# Fitting a minibinder to a polyketide cyclase family protein

A phenylalanine projects from one helix of the target, and four side chains of an 81-residue minibinder gather around it. The target is a polyketide cyclase / dehydrase and lipid transport protein from Actinomycetes, or possibly one domain of it.

Target sequence: MDWAAPTQAERETALPGDDLVAADVVMDRAFDLDAAPDEVWPWLVQLGKRRAGWYLPARVERFVPPSRRALRRIEPRLLEHHVGDVIPDWGGTDATFTLAAIERPSLLLYTSRRGRTELTWCLHLAQHGRGTRVHLRLRLGPVRRRRLARYAGGFFDALTISGLAAGLRERVGG

Starting binder: DDDDDDIIEAVKKILKFVKSFDNKEDAITVLWVYLKFYLEKKYSKNFFAKLLLDDDDDDDDDEGEKLVIRIFRLILDFIRR

The predicted pose of the binder on its target:
């Protein structure tokens, strides 16, 4: 497992939303899928709490209660997603994300506020050979406890996205 | 404070449960999923929000930070074994 590590070039590239938050912490994750961006796209559009759920691989998901497992199919009703849509935070309870930009099949950009901290979450898809390179960038600021956010938060982000990548690999093309 | 010790005990229980997993990353992922369920039920808040510590406007709260550090150390110790 590669923990969805980004390349140095990916860490340095500009993505949509980079100018929306003065970020104290930036978390980049990236991974490959063996399907074209158009095939991957609906899986990311439907992603989220009280939507499709958060994808996990079967070897982990067997320990998740059935009612909390993410979909293993595309739900057409969840593909109607427009700028301004508000969805629940997929790791939280009372926080929300707002869709700020969408460009099929390459870009979903969300914004959020957690108290004083503002966040952008960019999901970018690029053609990579016959498949897709997914690049996720979370930007957040201000952050009072930067070391904690950077190291502990970074670790849990890596774990969360690594699980998502594995869960997507099982779903896409299957 | 007694709530913090309850959370730490829950983490230890889950780590004991997943100790037999062949893959440690899978074990920690299961721990993370269960811990999020537990904390969501107990606090009605995203555990990531506690890691960031900026959603609380009066929070010089070393106790929240200490709890997160304790949990993180348990996970790191589990990985190193």
């Amino acid at each position: 497992m590669d923990w969805a590590a980004p390349t140095q070039a990916e860490r340095e590239t500009a993505l949509p939303g980079d100018d929306l938050v003065a970020a104290d912490v930036v978390m980049d994750r990236a991974f490959d899928l063996d399907a074209a961006p158009d095939e991957v796209w609906p899986w990311l559009v439907q992603l989220g709490k009280r939507r499709a759920g958060w994808y996990l691989p079967a070897r982990v998901e067997r320990f998740v209660p059935p009612s909390r497992r993410a979909l293993r199919r595309i739900e057409p009703r969840l593909l109607e997603h427009h700028v301004g849509d508000v969805i629940p935070d997929w790791g939280g309870t009372d926080a929300t994300f707002t869709l700020a930009a969408i460009e099929r099949p390459s870009l979903l950009l969300y914004t959020s506020r957690r108290g004083r901290t503002e966040l952008t979450w960019c999901l970018h898809l690029a053609q990579h050979g016959r498949g897709t390179r997914v690049h996720l960038r979370l930007r957040l600021g201000p952050v009072r406890r930067r070391r904690l956010a950077r190291y502990a938060g970074g670790f849990f982000d890596a774990l969360t996205i690594s699980g998502l990548a594995a869960g997507l690999r099982e779903r896409v093309g299957g | 404070d007694d709530d913090d010790d309850d959370i730490i005990e829950a983490v230890k229980k889950i780590l004991k449960f997943v100790k037999s997993f062949d893959n440690k990353e899978d074990a920690i992922t299961v721990l993370w999923v269960y811990l999020k369920f537990y904390l969501e039920k107990k606090y009605s808040k995203n555990f990531f929000a506690k890691l960031l510590l900026d959603d609380d406007d009066d929070d010089d709260d070393d106790e929240g930070e200490k709890l997160v550090i304790r949990i993180f150390r348990l996970i790191l110790d589990f990985i190193r074994r």

That phenylalanine is target F63, and its binder partners are F17, F21, V30 and Y34. Each round makes one substitution in the parent sequence, meaning the best design so far, and compares the two. All structures and outcomes here are computed predictions, not laboratory measurements.

## The polar contacts

Round 1 tests D59Y in a binder loop, where the aspartate's backbone hydrogen-bonds to target R144. The substitution is predicted to be tolerated, and the parent sequence stays as it is. The tyrosine finds no lasting partner, which suggests that the backbone bond contributes little.

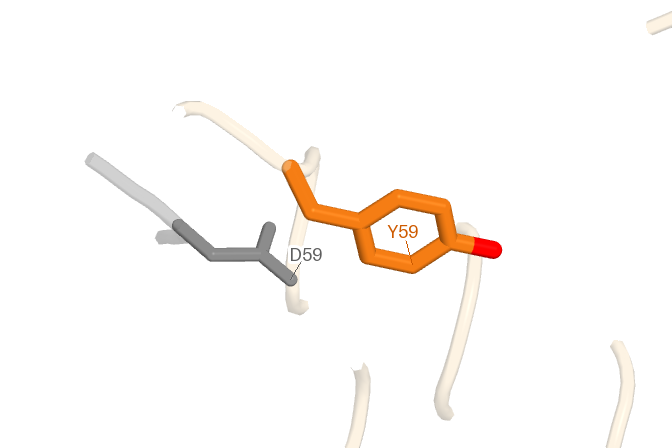
Binder substitution D59Y, with the old side chain gray and the new one orange; target residues, blue in close-ups, are too distant to appear here. The close-ups each come from a single predicted structure, whose polar contacts are dashed; some don't hold up in repeat predictions, and the text doesn't count them.

On the binder's second helix, E40 forms salt bridges with target K49 and R68. Round 2 makes E40H. Predicted affinity falls sharply, and glutamate stays. The variant cannot be placed reliably on the target, but a shorter, mostly neutral histidine is plausibly a poor partner for two positive side chains.

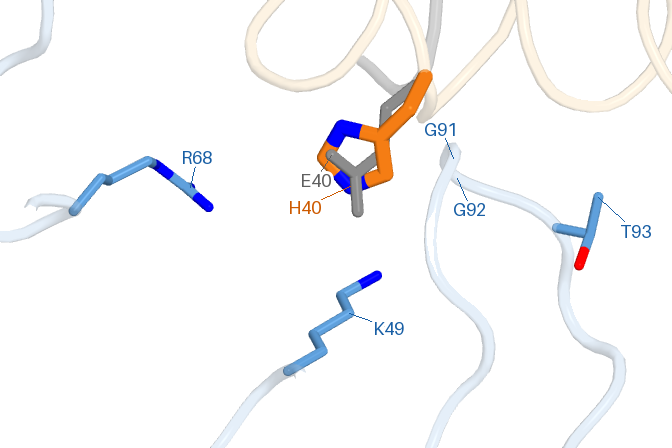
E40H beside target K49, R68 and G91 to T93.

Round 3 introduces N46L at a binder loop residue that rests against target G91. This is predicted to be damaging and is dropped. Leucine makes no consistent contact, and binder I79 loses target F155. Glycine offers mainly backbone, which may suit a small amide better than a branched hydrocarbon.

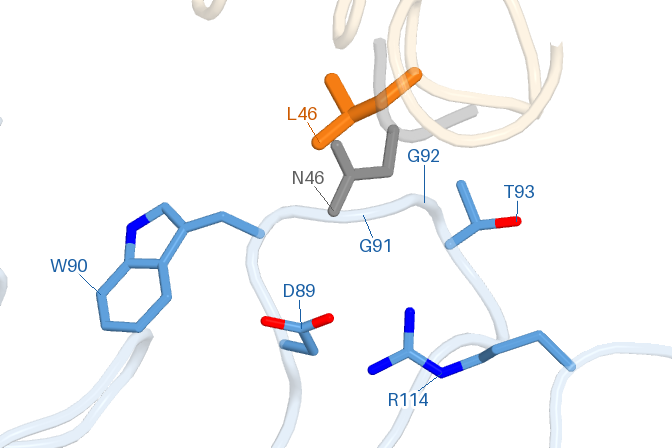
N46L with target D89 to T93 and R114.

## Around the target helix bearing F155 and F156

Binder F72, on the fourth helix, lies against target A152, F155 and F156. With F72E in round 4, predicted affinity is essentially unchanged, so the parent sequence stands. Glutamate keeps only F155, while other contacts rearrange and binder V68 reaches target A152. The aromatic ring appears dispensable despite its hydrophobic surroundings.

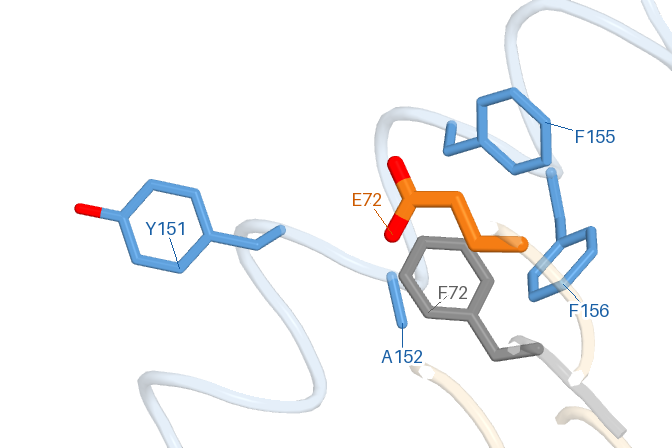
F72E facing target Y151, A152, F155 and F156.

Round 5 makes E65L on the same binder helix, replacing a glutamate that leans on target R145 and forms a salt bridge with it. Predicted affinity falls, and E65 is retained. Leucine has no stable partner, and binder D54 loses both its hydrogen bond and its salt bridge to target R116. Removing the charge may unsettle this whole edge of the interface.

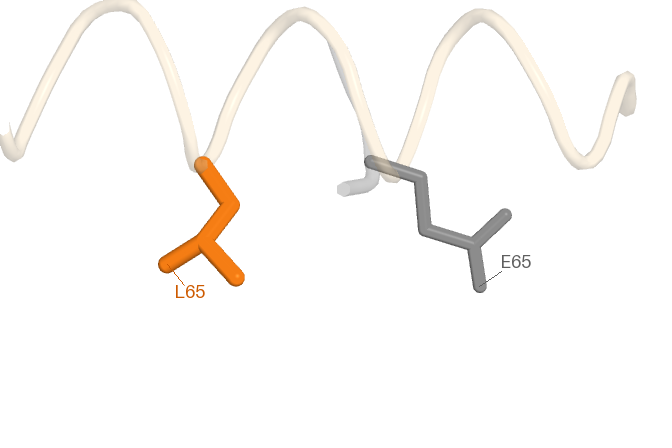
E65L, with the old binder overlaid on the new pose and no target residue near enough to draw.

W32, on the binder's second helix, touches target F156 and L159 and hydrogen-bonds to T160. Round 6 tries W32S, which is predicted to be damaging and is set aside. Serine only grazes F156 and L159, and the bond to T160 disappears. Tryptophan probably fits because it supplies a broad nonpolar face and a hydrogen-bond donor together.

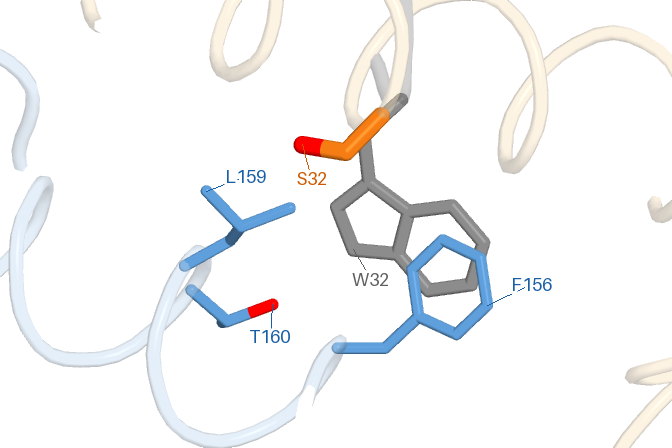
W32S next to target F156, L159 and T160.

## The target's N-terminus and the F63 helix

Round 7 tests T29Y on the binder's second helix, where threonine contacts only target V60. Predicted affinity holds level, and the substitution is not adopted. Tyrosine keeps V60, adds target M1, S162 and G163, and hydrogen-bonds to S162. The cost of accommodating a large ring with a polar tip may cancel these gains.

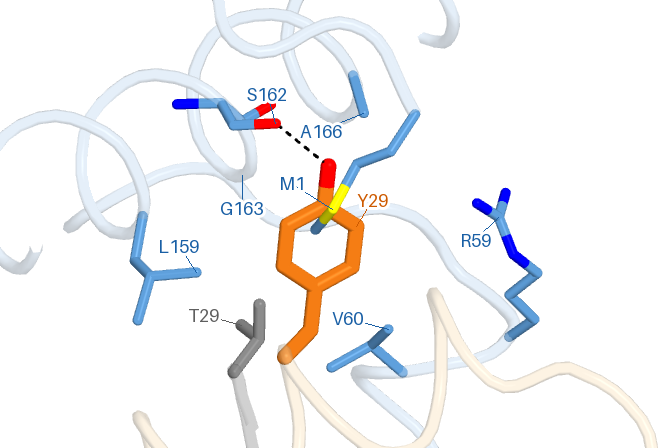
T29Y among target M1, R59, V60, L159, S162, G163 and A166.

One helical turn away, binder E25 sits against target M1 and W3. In round 8, E25M is predicted to be tolerated, leaving the parent sequence unchanged. Methionine retains both partners and reaches target F155, but binder I75 and I79 lose that same residue. The result looks like an even trade.

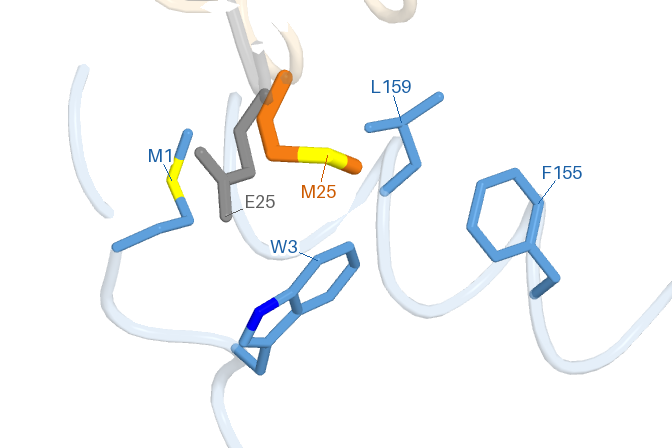
E25M with target M1, W3, F155 and L159.

Round 9 makes F21L in a binder loop, where phenylalanine meets target F63. Predicted affinity barely moves, and F21 remains. Leucine also contacts F63, so a nonpolar side chain without a ring seems sufficient, even though binder I75 and I79 again part from target F155.

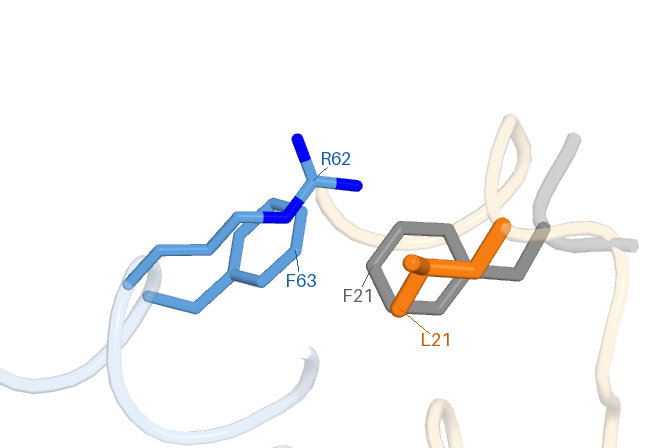
F21L near target R62 and F63.

## The flanks at R145 and F63

Round 10 returns to binder E65, the salt-bridge partner of target R145, with E65D. The substitution is predicted to be damaging and is discarded. Aspartate touches target L148 instead of R145, and binder D54 loses its backbone bond to target R116. Taken with E65L, this suggests that both charge and reach matter, since aspartate is just one methylene group shorter.

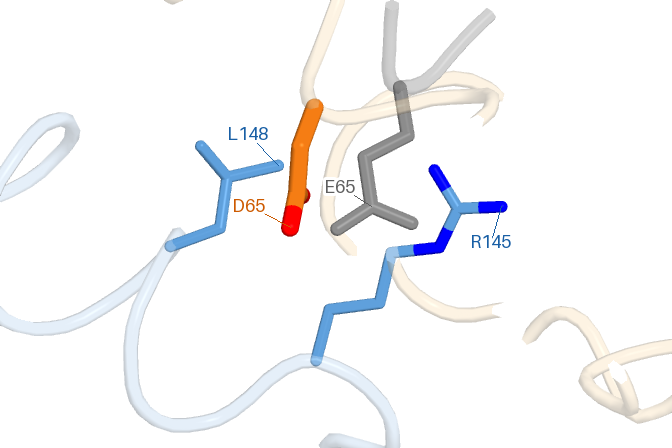
E65D alongside target R145 and L148.

Binder Y34, on the second helix, presses against target F63 and hydrogen-bonds to its backbone. Round 11 introduces Y34W. Predicted affinity falls steeply, so tyrosine is kept. No dependable bound structure emerges to explain the loss. One possibility is that the bulkier indole cannot fit while also replacing the bond made by tyrosine's hydroxyl.

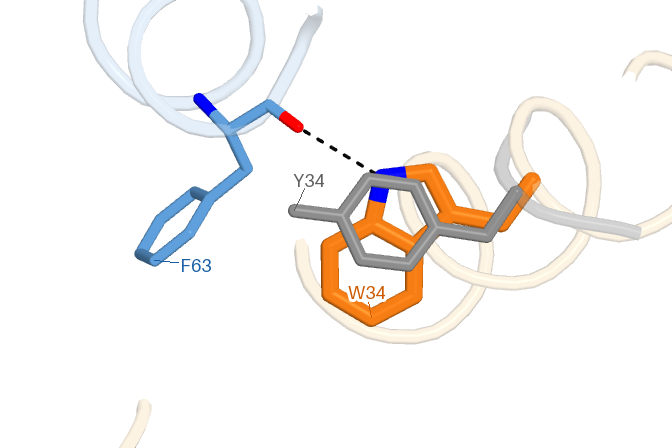
Y34W beside target F63.

## The surface around V60

Round 12 makes T29L, again replacing the binder threonine that touches target V60. Predicted affinity rises, and the variant becomes the parent sequence. Leucine contacts target M1, V60 and G163, and binder V33 gains target L56, although a few contacts elsewhere lapse. Tyrosine reaches the same three residues without benefit, so a medium-sized, wholly nonpolar side chain seems the better match. Leucine's preference for helices may also help.

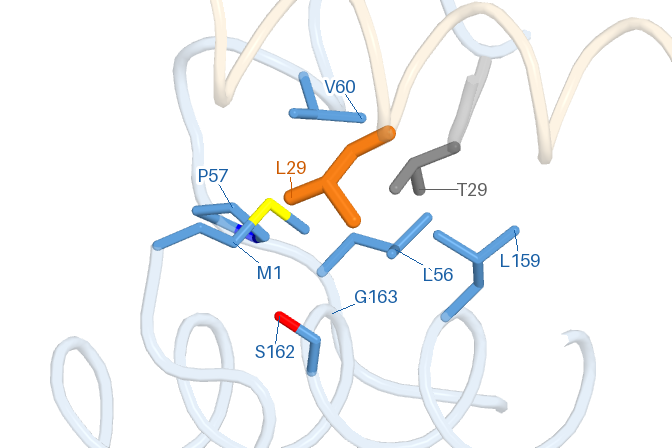
T29L among target M1, L56, P57, V60, L159, S162 and G163.

## The target's glycine loop

Binder K45 lies in a loop and has no regular contact with the target. Round 13 tests K45E, which is predicted to be advantageous and joins T29L in the parent sequence. Glutamate only brushes target G91, G92 and T93, so direct contacts hardly explain the gain. Reversing the charge may improve the electrostatics near target K49.

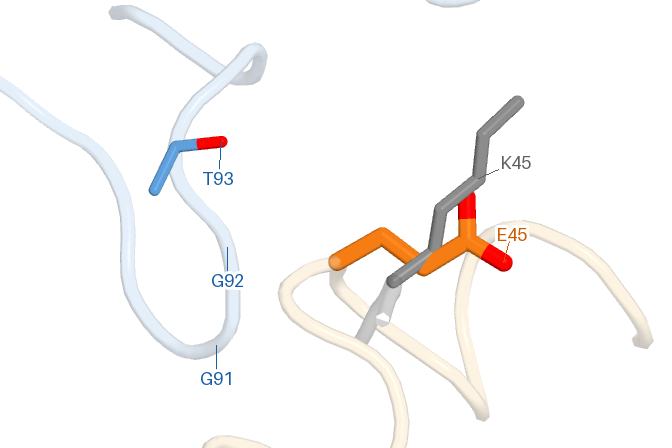
K45E by target G91, G92 and T93.

In this parent sequence, binder N46 rests on target G91 and shares a backbone hydrogen bond with it. Round 14 makes N46E. Predicted affinity falls, and asparagine stays. The new glutamate merely skims target G91 and G92, and hydrogen bonds from binder S44 to target T93 and binder Y34 to target F63 are lost. As with N46L, the likely problem is that asparagine's size and polarity are needed to seat the loop.

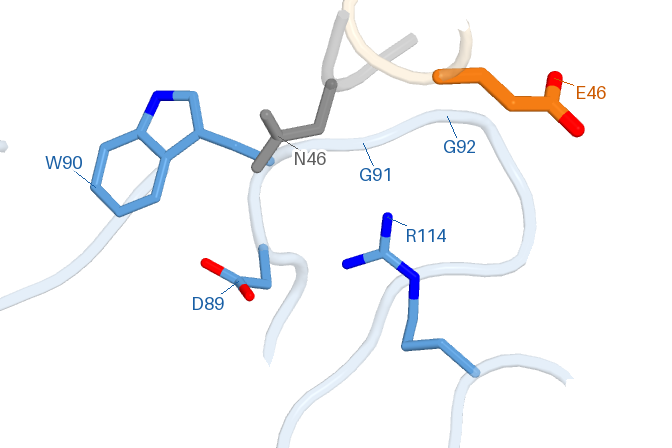
N46E with target D89 to G92 and R114.

## The target's phenylalanines

Round 15 tries F21Y, adding a hydroxyl to a binder ring that contacts target F63. This is predicted to be severely damaging and is not carried forward. Tyrosine still touches F63, while binder S44 loses its bonds to target T93 and other contacts shift. These changes do not clearly account for so large a drop. Since leucine is tolerated, the hydroxyl may be poorly accommodated in a nonpolar space.

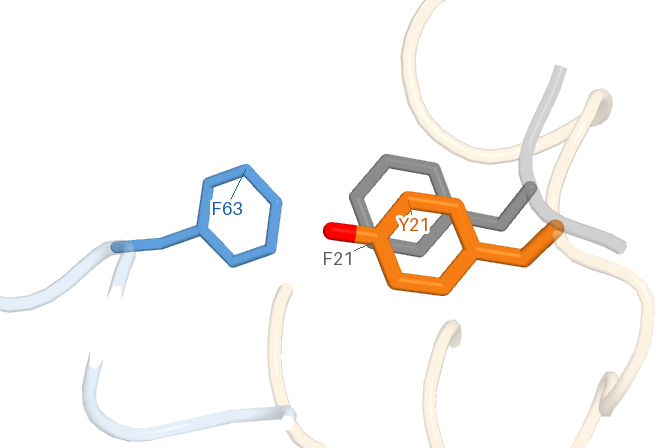
F21Y next to target F63.

Binder F72 now touches target A152 and F155. With F72Q in round 16, predicted affinity rises, and the substitution is kept. Glutamine contacts both residues and F156, and binder L52 gains target A152 and G153. Binder E45 also takes over from E40 as the partner of target K49. A slimmer side chain may let the surfaces settle together. The neutral result for F72E could reflect the cost of a charge here, though it comes from a different parent sequence.

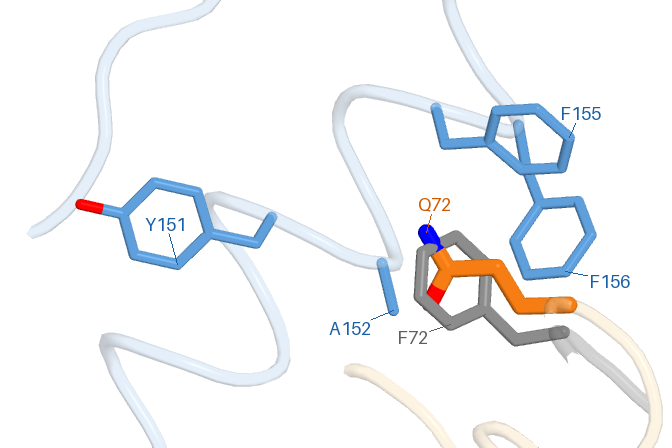
F72Q facing target Y151, A152, F155 and F156.

## The interface as a whole

The best design carries T29L/K45E/F72Q. Its predicted affinity is far above that of the starting binder, and its interface is modelled with confidence.

Final binder: DDDDDDIIEAVKKILKFVKSFDNKEDAILVLWVYLKFYLEKKYSENFFAKLLLDDDDDDDDDEGEKLVIRIQRLILDFIRR

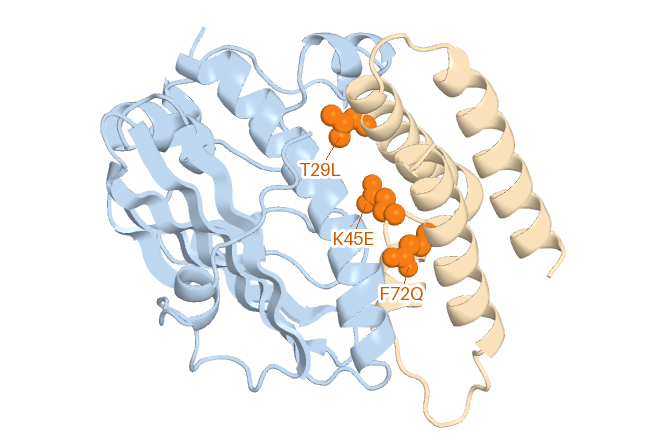
The final complex, with the target pale blue, the binder pale orange and the side chains of T29L/K45E/F72Q as orange spheres.

The predictions favor a binder whose second helix carries the interface. That means tryptophan at 32 for target F156, L159 and T160, tyrosine at 34 for target F63 and its backbone, and glutamate at 40 for target R68. At binder position 29, leucine suits the surface around target V60 better than threonine or tyrosine does.

In the binder's loops, the favored residues are nonpolar phenylalanine or leucine at 21, glutamate over lysine at 45, and asparagine at 46. On the fourth helix, neutral glutamine does best at 72. Glutamate is preferred at 65, although in the final model it rests on target L148 and binder D61 supplies the salt bridge to R145.

The predictions argue most strongly against tyrosine at 21, tryptophan at 34 and histidine at 40. They also disfavor serine at 32, leucine or glutamate at 46, and leucine or aspartate at 65. Several of these look conservative, so chemical resemblance alone is a poor guide to what this target is predicted to accept.